The binder covers a patch of β-strand and the loops around it, a surface that mixes exposed hydrophobic side chains, glycines and several arginines. The target is an NADH:ubiquinone oxidoreductase intermediate-associated protein 30 domain-containing protein from Gammaproteobacteria, and the binder is a helical minibinder of 76 residues.

Target sequence: MRGHAMSLRVDFREAEEAGRWHAVNDGVMGGVSQGGLHVEEGLGVFAGRLSLDHGGGFASVRRERGDPALDEAHGMRLRVRGDGRTYQLRLRADRLPEGAAYRARFATSGDWQTLDLPWSDFEAVYRGRRLDDAPPLAPEEIRQLGFLIADRREGDFRLEIATLEALA

Starting binder: MTELERLTKDLRAFLKILRRDERNGRVDEEDREAIERMERVLAEGDREALRARIGAFMRLNADAGTADLFAKFKNQ

Folding the sequences together gives this model.
Amino acid sequence: MRGHAMSLRVDFREAEEAGRWHAVNDGVMGGVSQGGLHVEEGLGVFAGRLSLDHGGGFASVRRERGDPALDEAHGMRLRVRGDGRTYQLRLRADRLPEGAAYRARFATSGDWQTLDLPWSDFEAVYRGRRLDDAPPLAPEEIRQLGFLIADRREGDFRLEIATLEALA
Amino acid sequence: MTELERLTKDLRAFLKILRRDERNGRVDEEDREAIERMERVLAEGDREALRARIGAFMRLNADAGTADLFAKFKNQ
Repeated sequence: MRGHAMSLRVDFREAEEAGRWHAVNDGVMGGVSQGGLHVEEGLGVFAGRLSLDHGGGFASVRRERGDPALDEAHGMRLRVRGDGRTYQLRLRADRLPEGAAYRARFATSGDWQTLDLPWSDFEAVYRGRRLDDAPPLAPEEIRQLGFLIADRREGDFRLEIATLEALA
Repeated sequence: MTELERLTKDLRAFLKILRRDERNGRVDEEDREAIERMERVLAEGDREALRARIGAFMRLNADAGTADLFAKFKNQ
């Protein structure tokens, strides 16, 4: 019962938060990109190195599956500092075809930013392509969140994440 | 496992993903042409053609969303 539901707030100052994340990189497909999440001074740091070699070109981290309680949210809010590269916030839901996700792209800079990503910024994708017959995003059905980089630029990447939360 | 065997396994895993998508009505003309090209490469058995095509082909389709499927089909 959600008469007084708490909206999602991910804060990497909480000791157990980093352990909820795992990397999913292009190595399973023969790629050689490196990526993962670690904590520096209370910040989640999604960092590594992209390679386009061997058909690769992505790195990602996913938070453990669960119910982030987004049913009353209007989108996602991020507090981040990047490196000028474009990243994606990815949301997975059980109603999507296996392998599909909703994604919103966000550009970054070397400065701290608060970014609001309304649900309208998210589009369903599969195999790098828009999935036109996907169900509309239903916030109450979201079960997993993740960050991904696949901007077709080789080299080091670094995204510092202070918080990720439901947009009220 | 030799390099050729690994490349062949990768190609077969990718073709399984595409064949599943075809059964589910998610294959467009670009995908159909890709399936045909990869089937010819596999049938010819040419190591150099396989190496040259599978990397570029995977790059056109590389996506974290398919990584779980790729791992699943490669382990069969």

Every structure and outcome here reflects a computed view of the interface, not an experiment. Each step mutates the parent, meaning the best binder so far, and is compared with it.

Step 1 makes D21W, R26V and D31Q. In the parent, D21 hydrogen-bonds to target Y126, all three residues engage target R127, and D31 also pairs with target R129. Introduced into the binder, these mutations give a severely compromised predicted affinity. No reliable pose emerges, plausibly because both acids facing the target's arginines are gone.

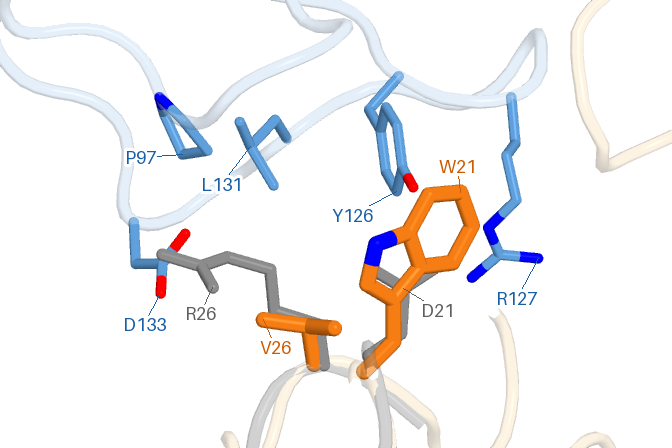
D21W and R26V laid onto the parent's pose near target Y126 and R127, with old side chains gray, new ones orange and target residues blue. Dashes in these pictures mark polar contacts in a single prediction; some don't hold up in repeat predictions, and the text doesn't count them.

Step 2 pairs D10M with A62P. D10 has no stable target contact, and loop residue A62 grazes target G55, G56 and F58. Predicted binding rises sharply, and this variant becomes the parent. M10 brushes target M29 and G30, P62 brushes target G57, F58 and A150, and binder M58, D63 and A67 gain packing. Proline may stiffen the loop, though the two mutations' effects cannot be separated.

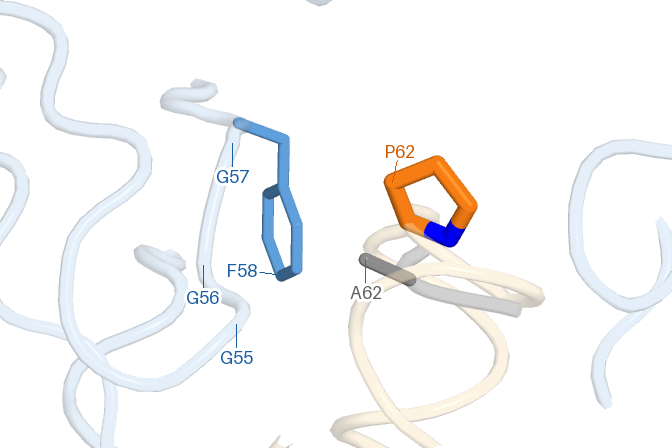
A62P beside target G55, G56, G57 and F58.

Step 3 tries F14W and D21E in helix 1, where F14 rests on target M29 and D21 engages target Y126 and R127. The pair appears to impair modelled binding greatly. The binder docks differently, with W14 against a patch including target L96, Y102 and L131, and E21 keeping only its packing against Y126. The larger side chains may not fit the original arrangement.

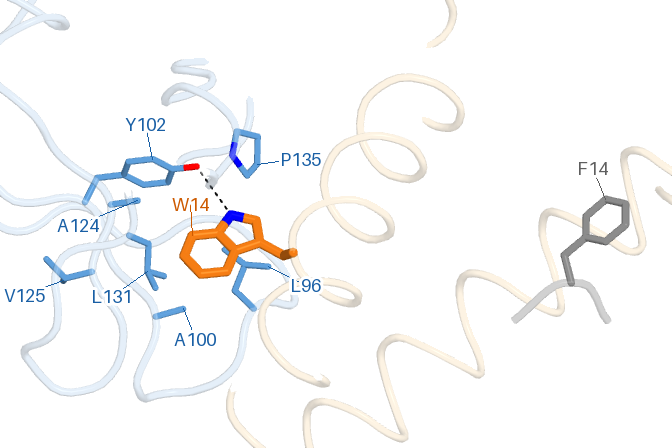
F14W near target L96, Y102 and L131, with the parent laid onto the new pose.

Step 4 puts A64I and L69R into helix 4. A64 touches target F58 and its backbone hydrogen-bonds to target R62, while L69 lies against target E98, G99 and Y126. In this variant, the predicted interaction is much weakened. R69 pairs with E98, but the pose shifts and I64 moves to target G99 and R127, suggesting that branched isoleucine fits poorly beside F58.

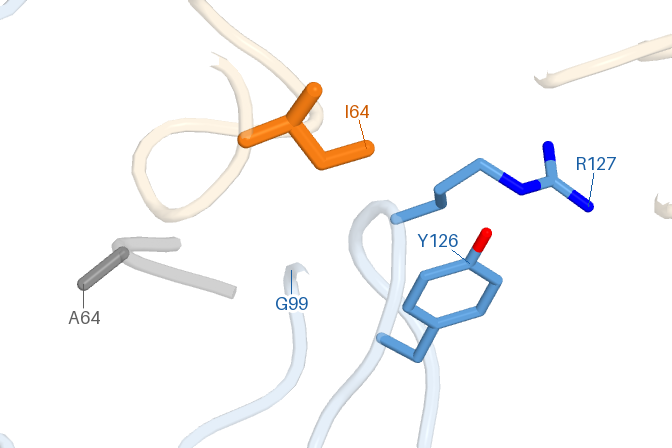
A64I near target G99, Y126 and R127, with the parent laid onto the new pose.

Step 5 combines N61W and F70L. N61 hydrogen-bonds to target R127, and F70 covers target V28 and M29. Together they give a far lower computed affinity. The binder has no dependable placement, perhaps because a polar contact and some hydrophobic coverage go at once.

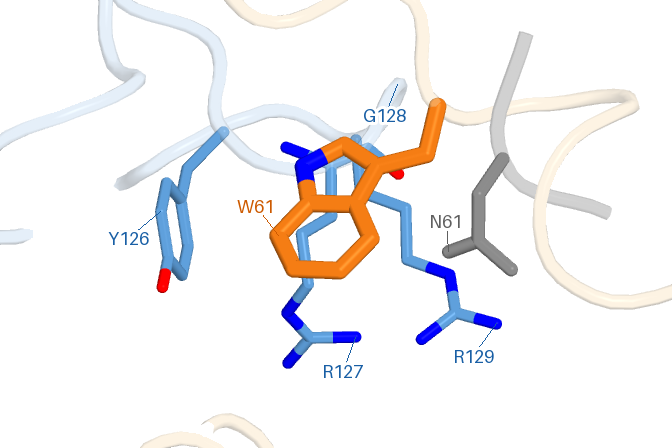
N61W beside target Y126, R127, G128 and R129.

Step 6 makes R20V and L69E. R20 forms polar bonds with target E98 and Y126, and L69 leans on both. Predicted binding drops steeply, leaving the pose uncertain. Removing a positive charge and adding a negative one near E98 probably creates repulsion.

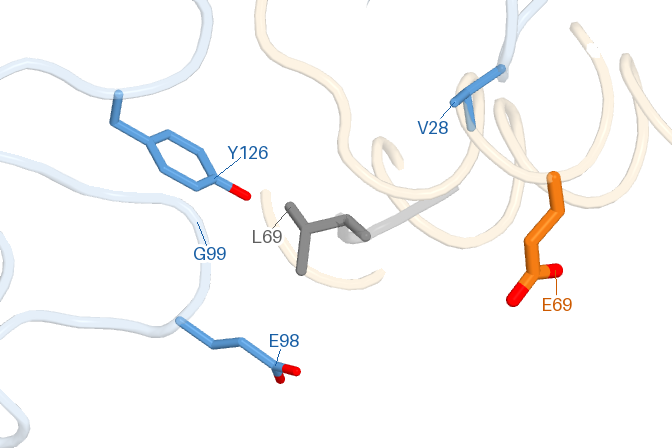
L69E laid onto the parent's pose near target E98, G99 and Y126.

Step 7 brings G55E and A64P. Binder G55 skims target H54 and G55, and A64 meets target F58 and R62. The mutations appear to improve modelled binding, and both are carried forward. E55 lies against H54, while P64 keeps the backbone hydrogen bond to R62 and nestles among target V24, F58, S60 and L148. Its compact ring may fill this site while steadying the start of helix 4, although E55 could also contribute.

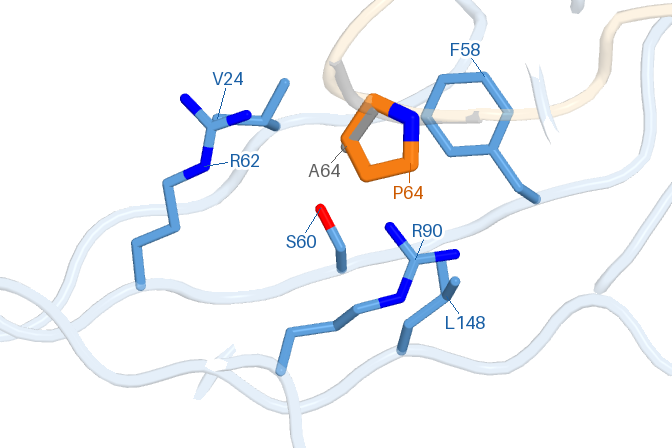
A64P among target V24, F58, S60, R62 and L148.

Step 8 tries R59N, L60I and P64A. R59 shares a backbone hydrogen bond with target G55, L60 grazes target R127 and R129, and P64 sits on the target's strands. In this variant, the predicted interaction is greatly weakened, with no settled pose. Earlier parents dock with A64, so the reversion alone is unlikely to explain this.

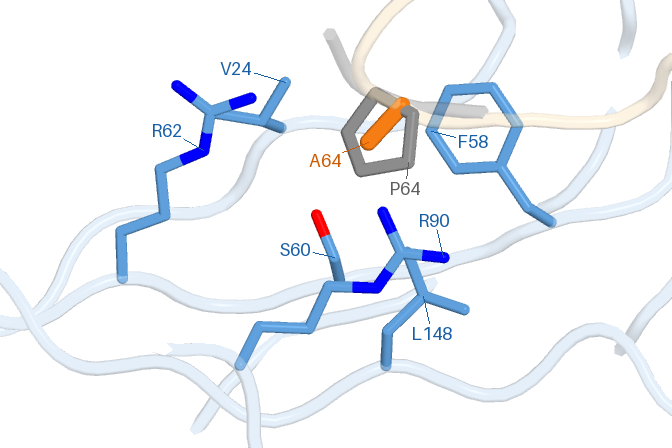
P64A facing target V24, F58, S60 and L148.

Step 9 pairs L18Q with D31W. L18 lightly contacts target R127, and D31 forms salt bridges with target R127 and R129. Introduced together, they leave the expected affinity badly compromised. Docking becomes unreliable, plausibly because tryptophan cannot balance the arginines' charge.

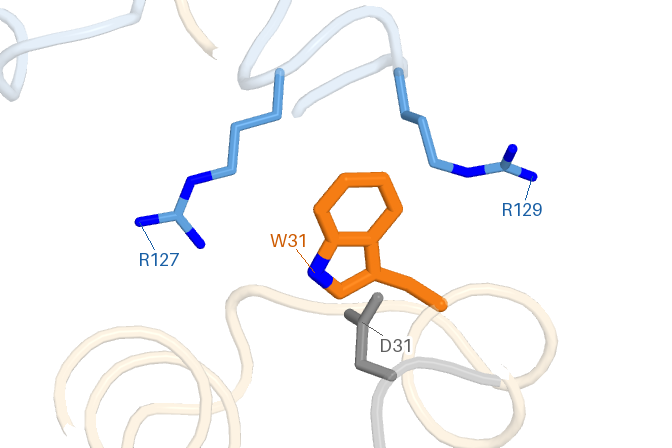
D31W beside target R127 and R129.

Step 10 makes L18W, P64F and G65H. L18 skims target R127, P64 fills the site by target F58, and G65 brushes target R62 and G99. Computed binding falls far below the parent's. No clear pose is found, and crowding from three larger side chains is a possible cause.

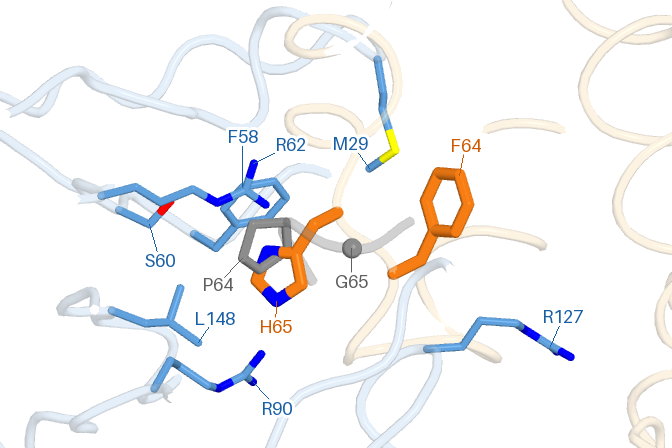
P64F and G65H laid onto the parent's pose near target F58, S60, R62 and L148.

Step 11 combines F14V, L18V and M58G. F14 and M58 both touch target M29, M58 also meets target G30 and G55, and L18 grazes target R127. The set appears to impair predicted binding severely. The binder loses its defined position, perhaps because smaller side chains uncover M29 and loosen the helical bundle.

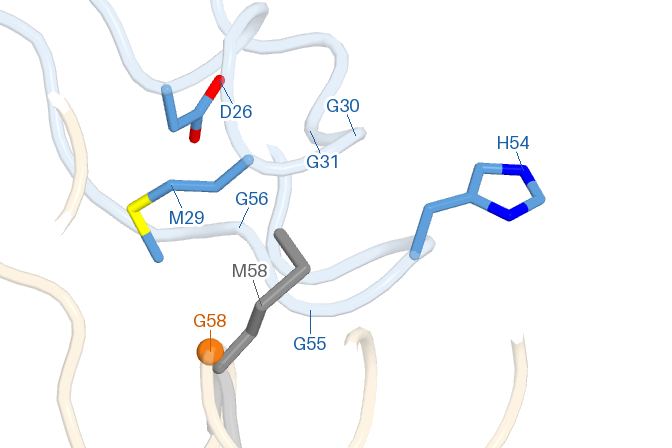
M58G near target M29, G30 and G55.

Step 12 introduces R59H, P64M and L69R, at residues that contact target G55, the strand patch and the E98 region, respectively. In this variant, the modelled interaction is much weaker. Without a trustworthy pose, contacts cannot show which mutation is responsible.

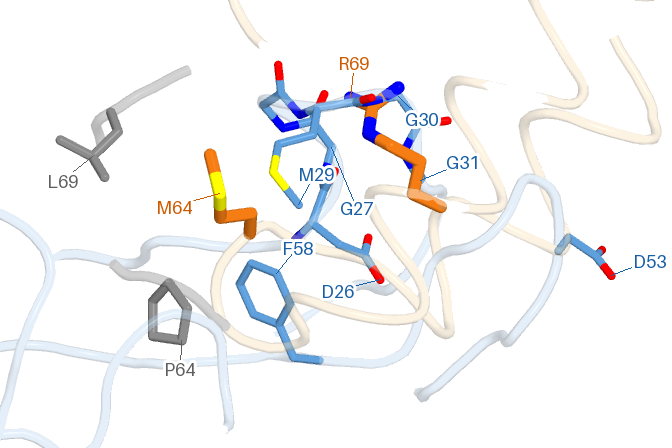
P64M and L69R laid onto the parent's pose, with target V28, M29 and F58.

Step 13 tries L60E and P62M. L60 makes glancing contact with target R127 and R129, as P62 does with target G57, F58 and A150. The pair gives a heavily compromised predicted affinity. E60 gains a backbone hydrogen bond to R129 and M62 lies against target M29 and F58, but binder F14 loses M29 and binder R20 loses target E98. The new contacts seem to come at the expense of more useful ones.

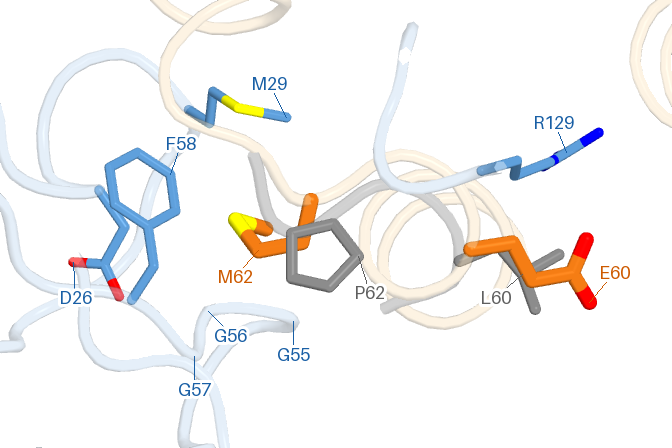
P62M and L60E near target M29, F58 and R129.

Step 14 makes F14M, R53Q and M58L. F14 touches target M29, M58 touches target M29, G30 and G55, and R53 has no lasting target contact. Predicted binding rises, making this variant the parent. M14 stays on M29, L58 meets target D26, M29, G55 and G56, and Q53 remains off the interface. Binder M10 and F57 also close onto M29, and binder E55 hydrogen-bonds to target H54. A snugger fit around M29 is a plausible reason, with no single mutation isolated.

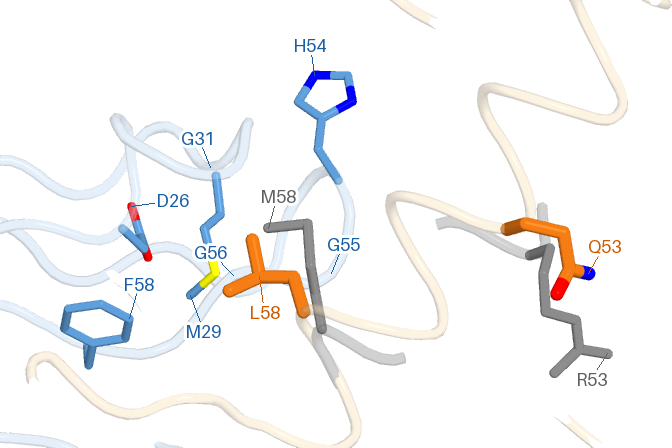
M58L and R53Q with target D26, M29, G55 and G56.

Step 15 pairs D31N with K72M. D31 forms salt bridges with target R127 and R129, and K72 with target E98. These mutations appear to impair computed binding drastically, and no convincing pose remains. Both roughly preserve size, which points to lost charge as the cause.

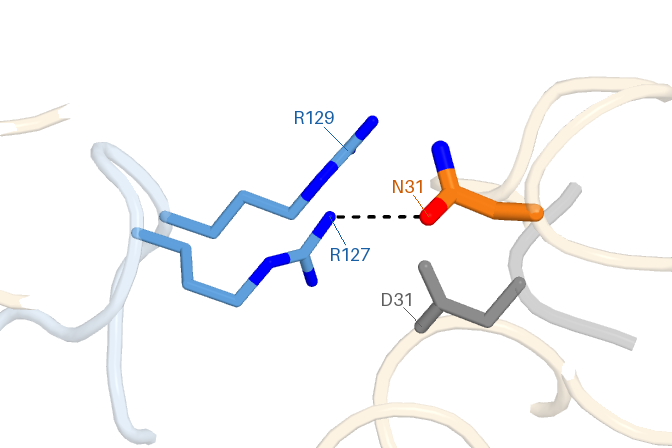
D31N facing target R127 and R129.

Step 16 brings D21I and A67L. D21 holds target Y126 and R127, and A67 sits against target V28. In this variant, the predicted interaction is sharply weakened. The placement is unresolved; isoleucine cannot replace aspartate's polar bonds, and leucine may crowd V28.

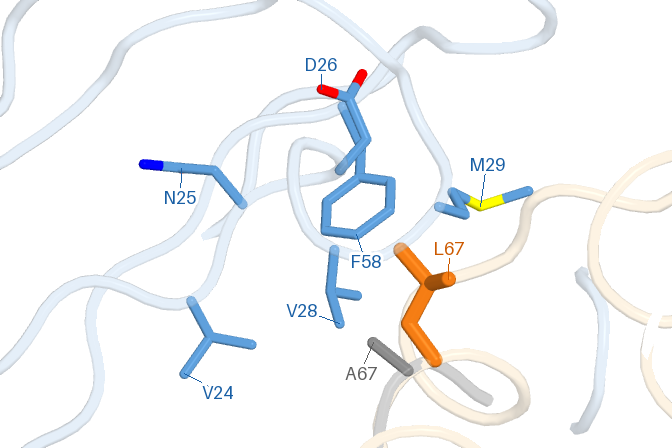
A67L near target V24, V28, M29 and F58.

Step 17 combines R20N, P64Q and K72R. R20 and K72 pair with target E98, R20 also bonds to target Y126, and P64 occupies the strand patch. Introduced into the binder, they give a lower predicted affinity. Q64 touches the same target residues as proline and R72 keeps the salt bridge, but N20 loses its hold on the target. That loss, or the loss of proline's rigidity, may be responsible.

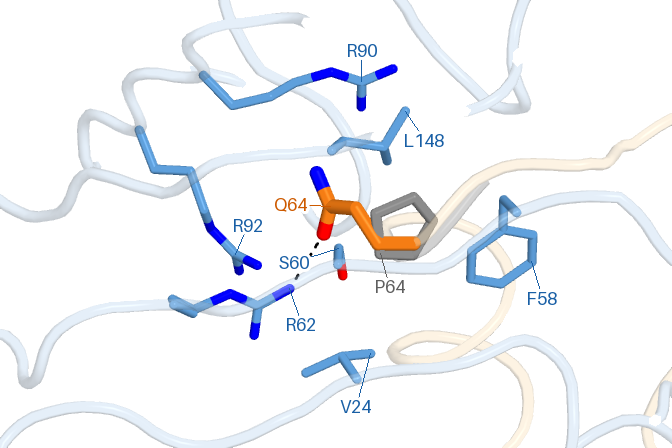
P64Q among target V24, F58, S60, R62 and L148.

Step 18 tries M10L, D31E and P64Y. M10 touches target M29, D31 bridges target R127 and R129, and P64 lies by target F58. Expected binding drops steeply, with no reliable docking. Glutamate keeps the charge, so its extra length, tyrosine's bulk or altered packing at M29 could be at fault.

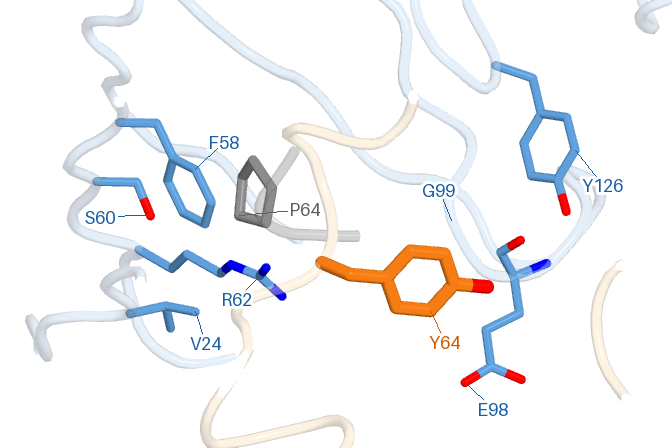
P64Y with target V24, F58, S60 and R62.

The best design is the step 14 variant, which carries D10M, F14M, R53Q, G55E, M58L, A62P and A64P. Its interface is confidently modelled, and it is predicted to bind far better than the starting binder.

Final binder: MTELERLTKMLRAMLKILRRDERNGRVDEEDREAIERMERVLAEGDREALRAQIEAFLRLNPDPGTADLFAKFKNQ

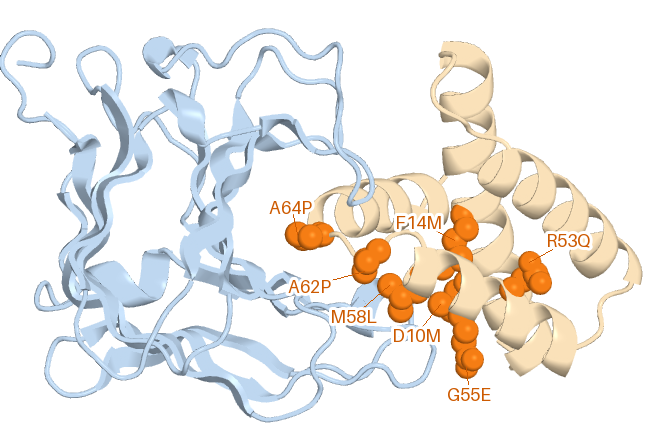
The final complex, with the target pale blue, the binder pale orange and side chains that differ from the start as orange spheres.

The predictions favor a binder that surrounds target V28 and M29 with hydrophobic side chains, here M10, M14, F57, L58, F70 and a small A67. They favor prolines at binder positions 62 and 64, the latter seated on target V24, F58, S60 and L148. They also favor matched charges: binder D21, D28 and D31 face the target's R127 and R129 loop, D63 and D68 pair with target R90 and R62, and R20 and K72 pair with target E98 beside a nonpolar L69.

Because mutations always come in groups, the warnings are inferences. The predictions argue against replacing binder D21 or D31, even with glutamate, against bulky residues at 64 or a charge at 69, and against stripping away the packing around target M29.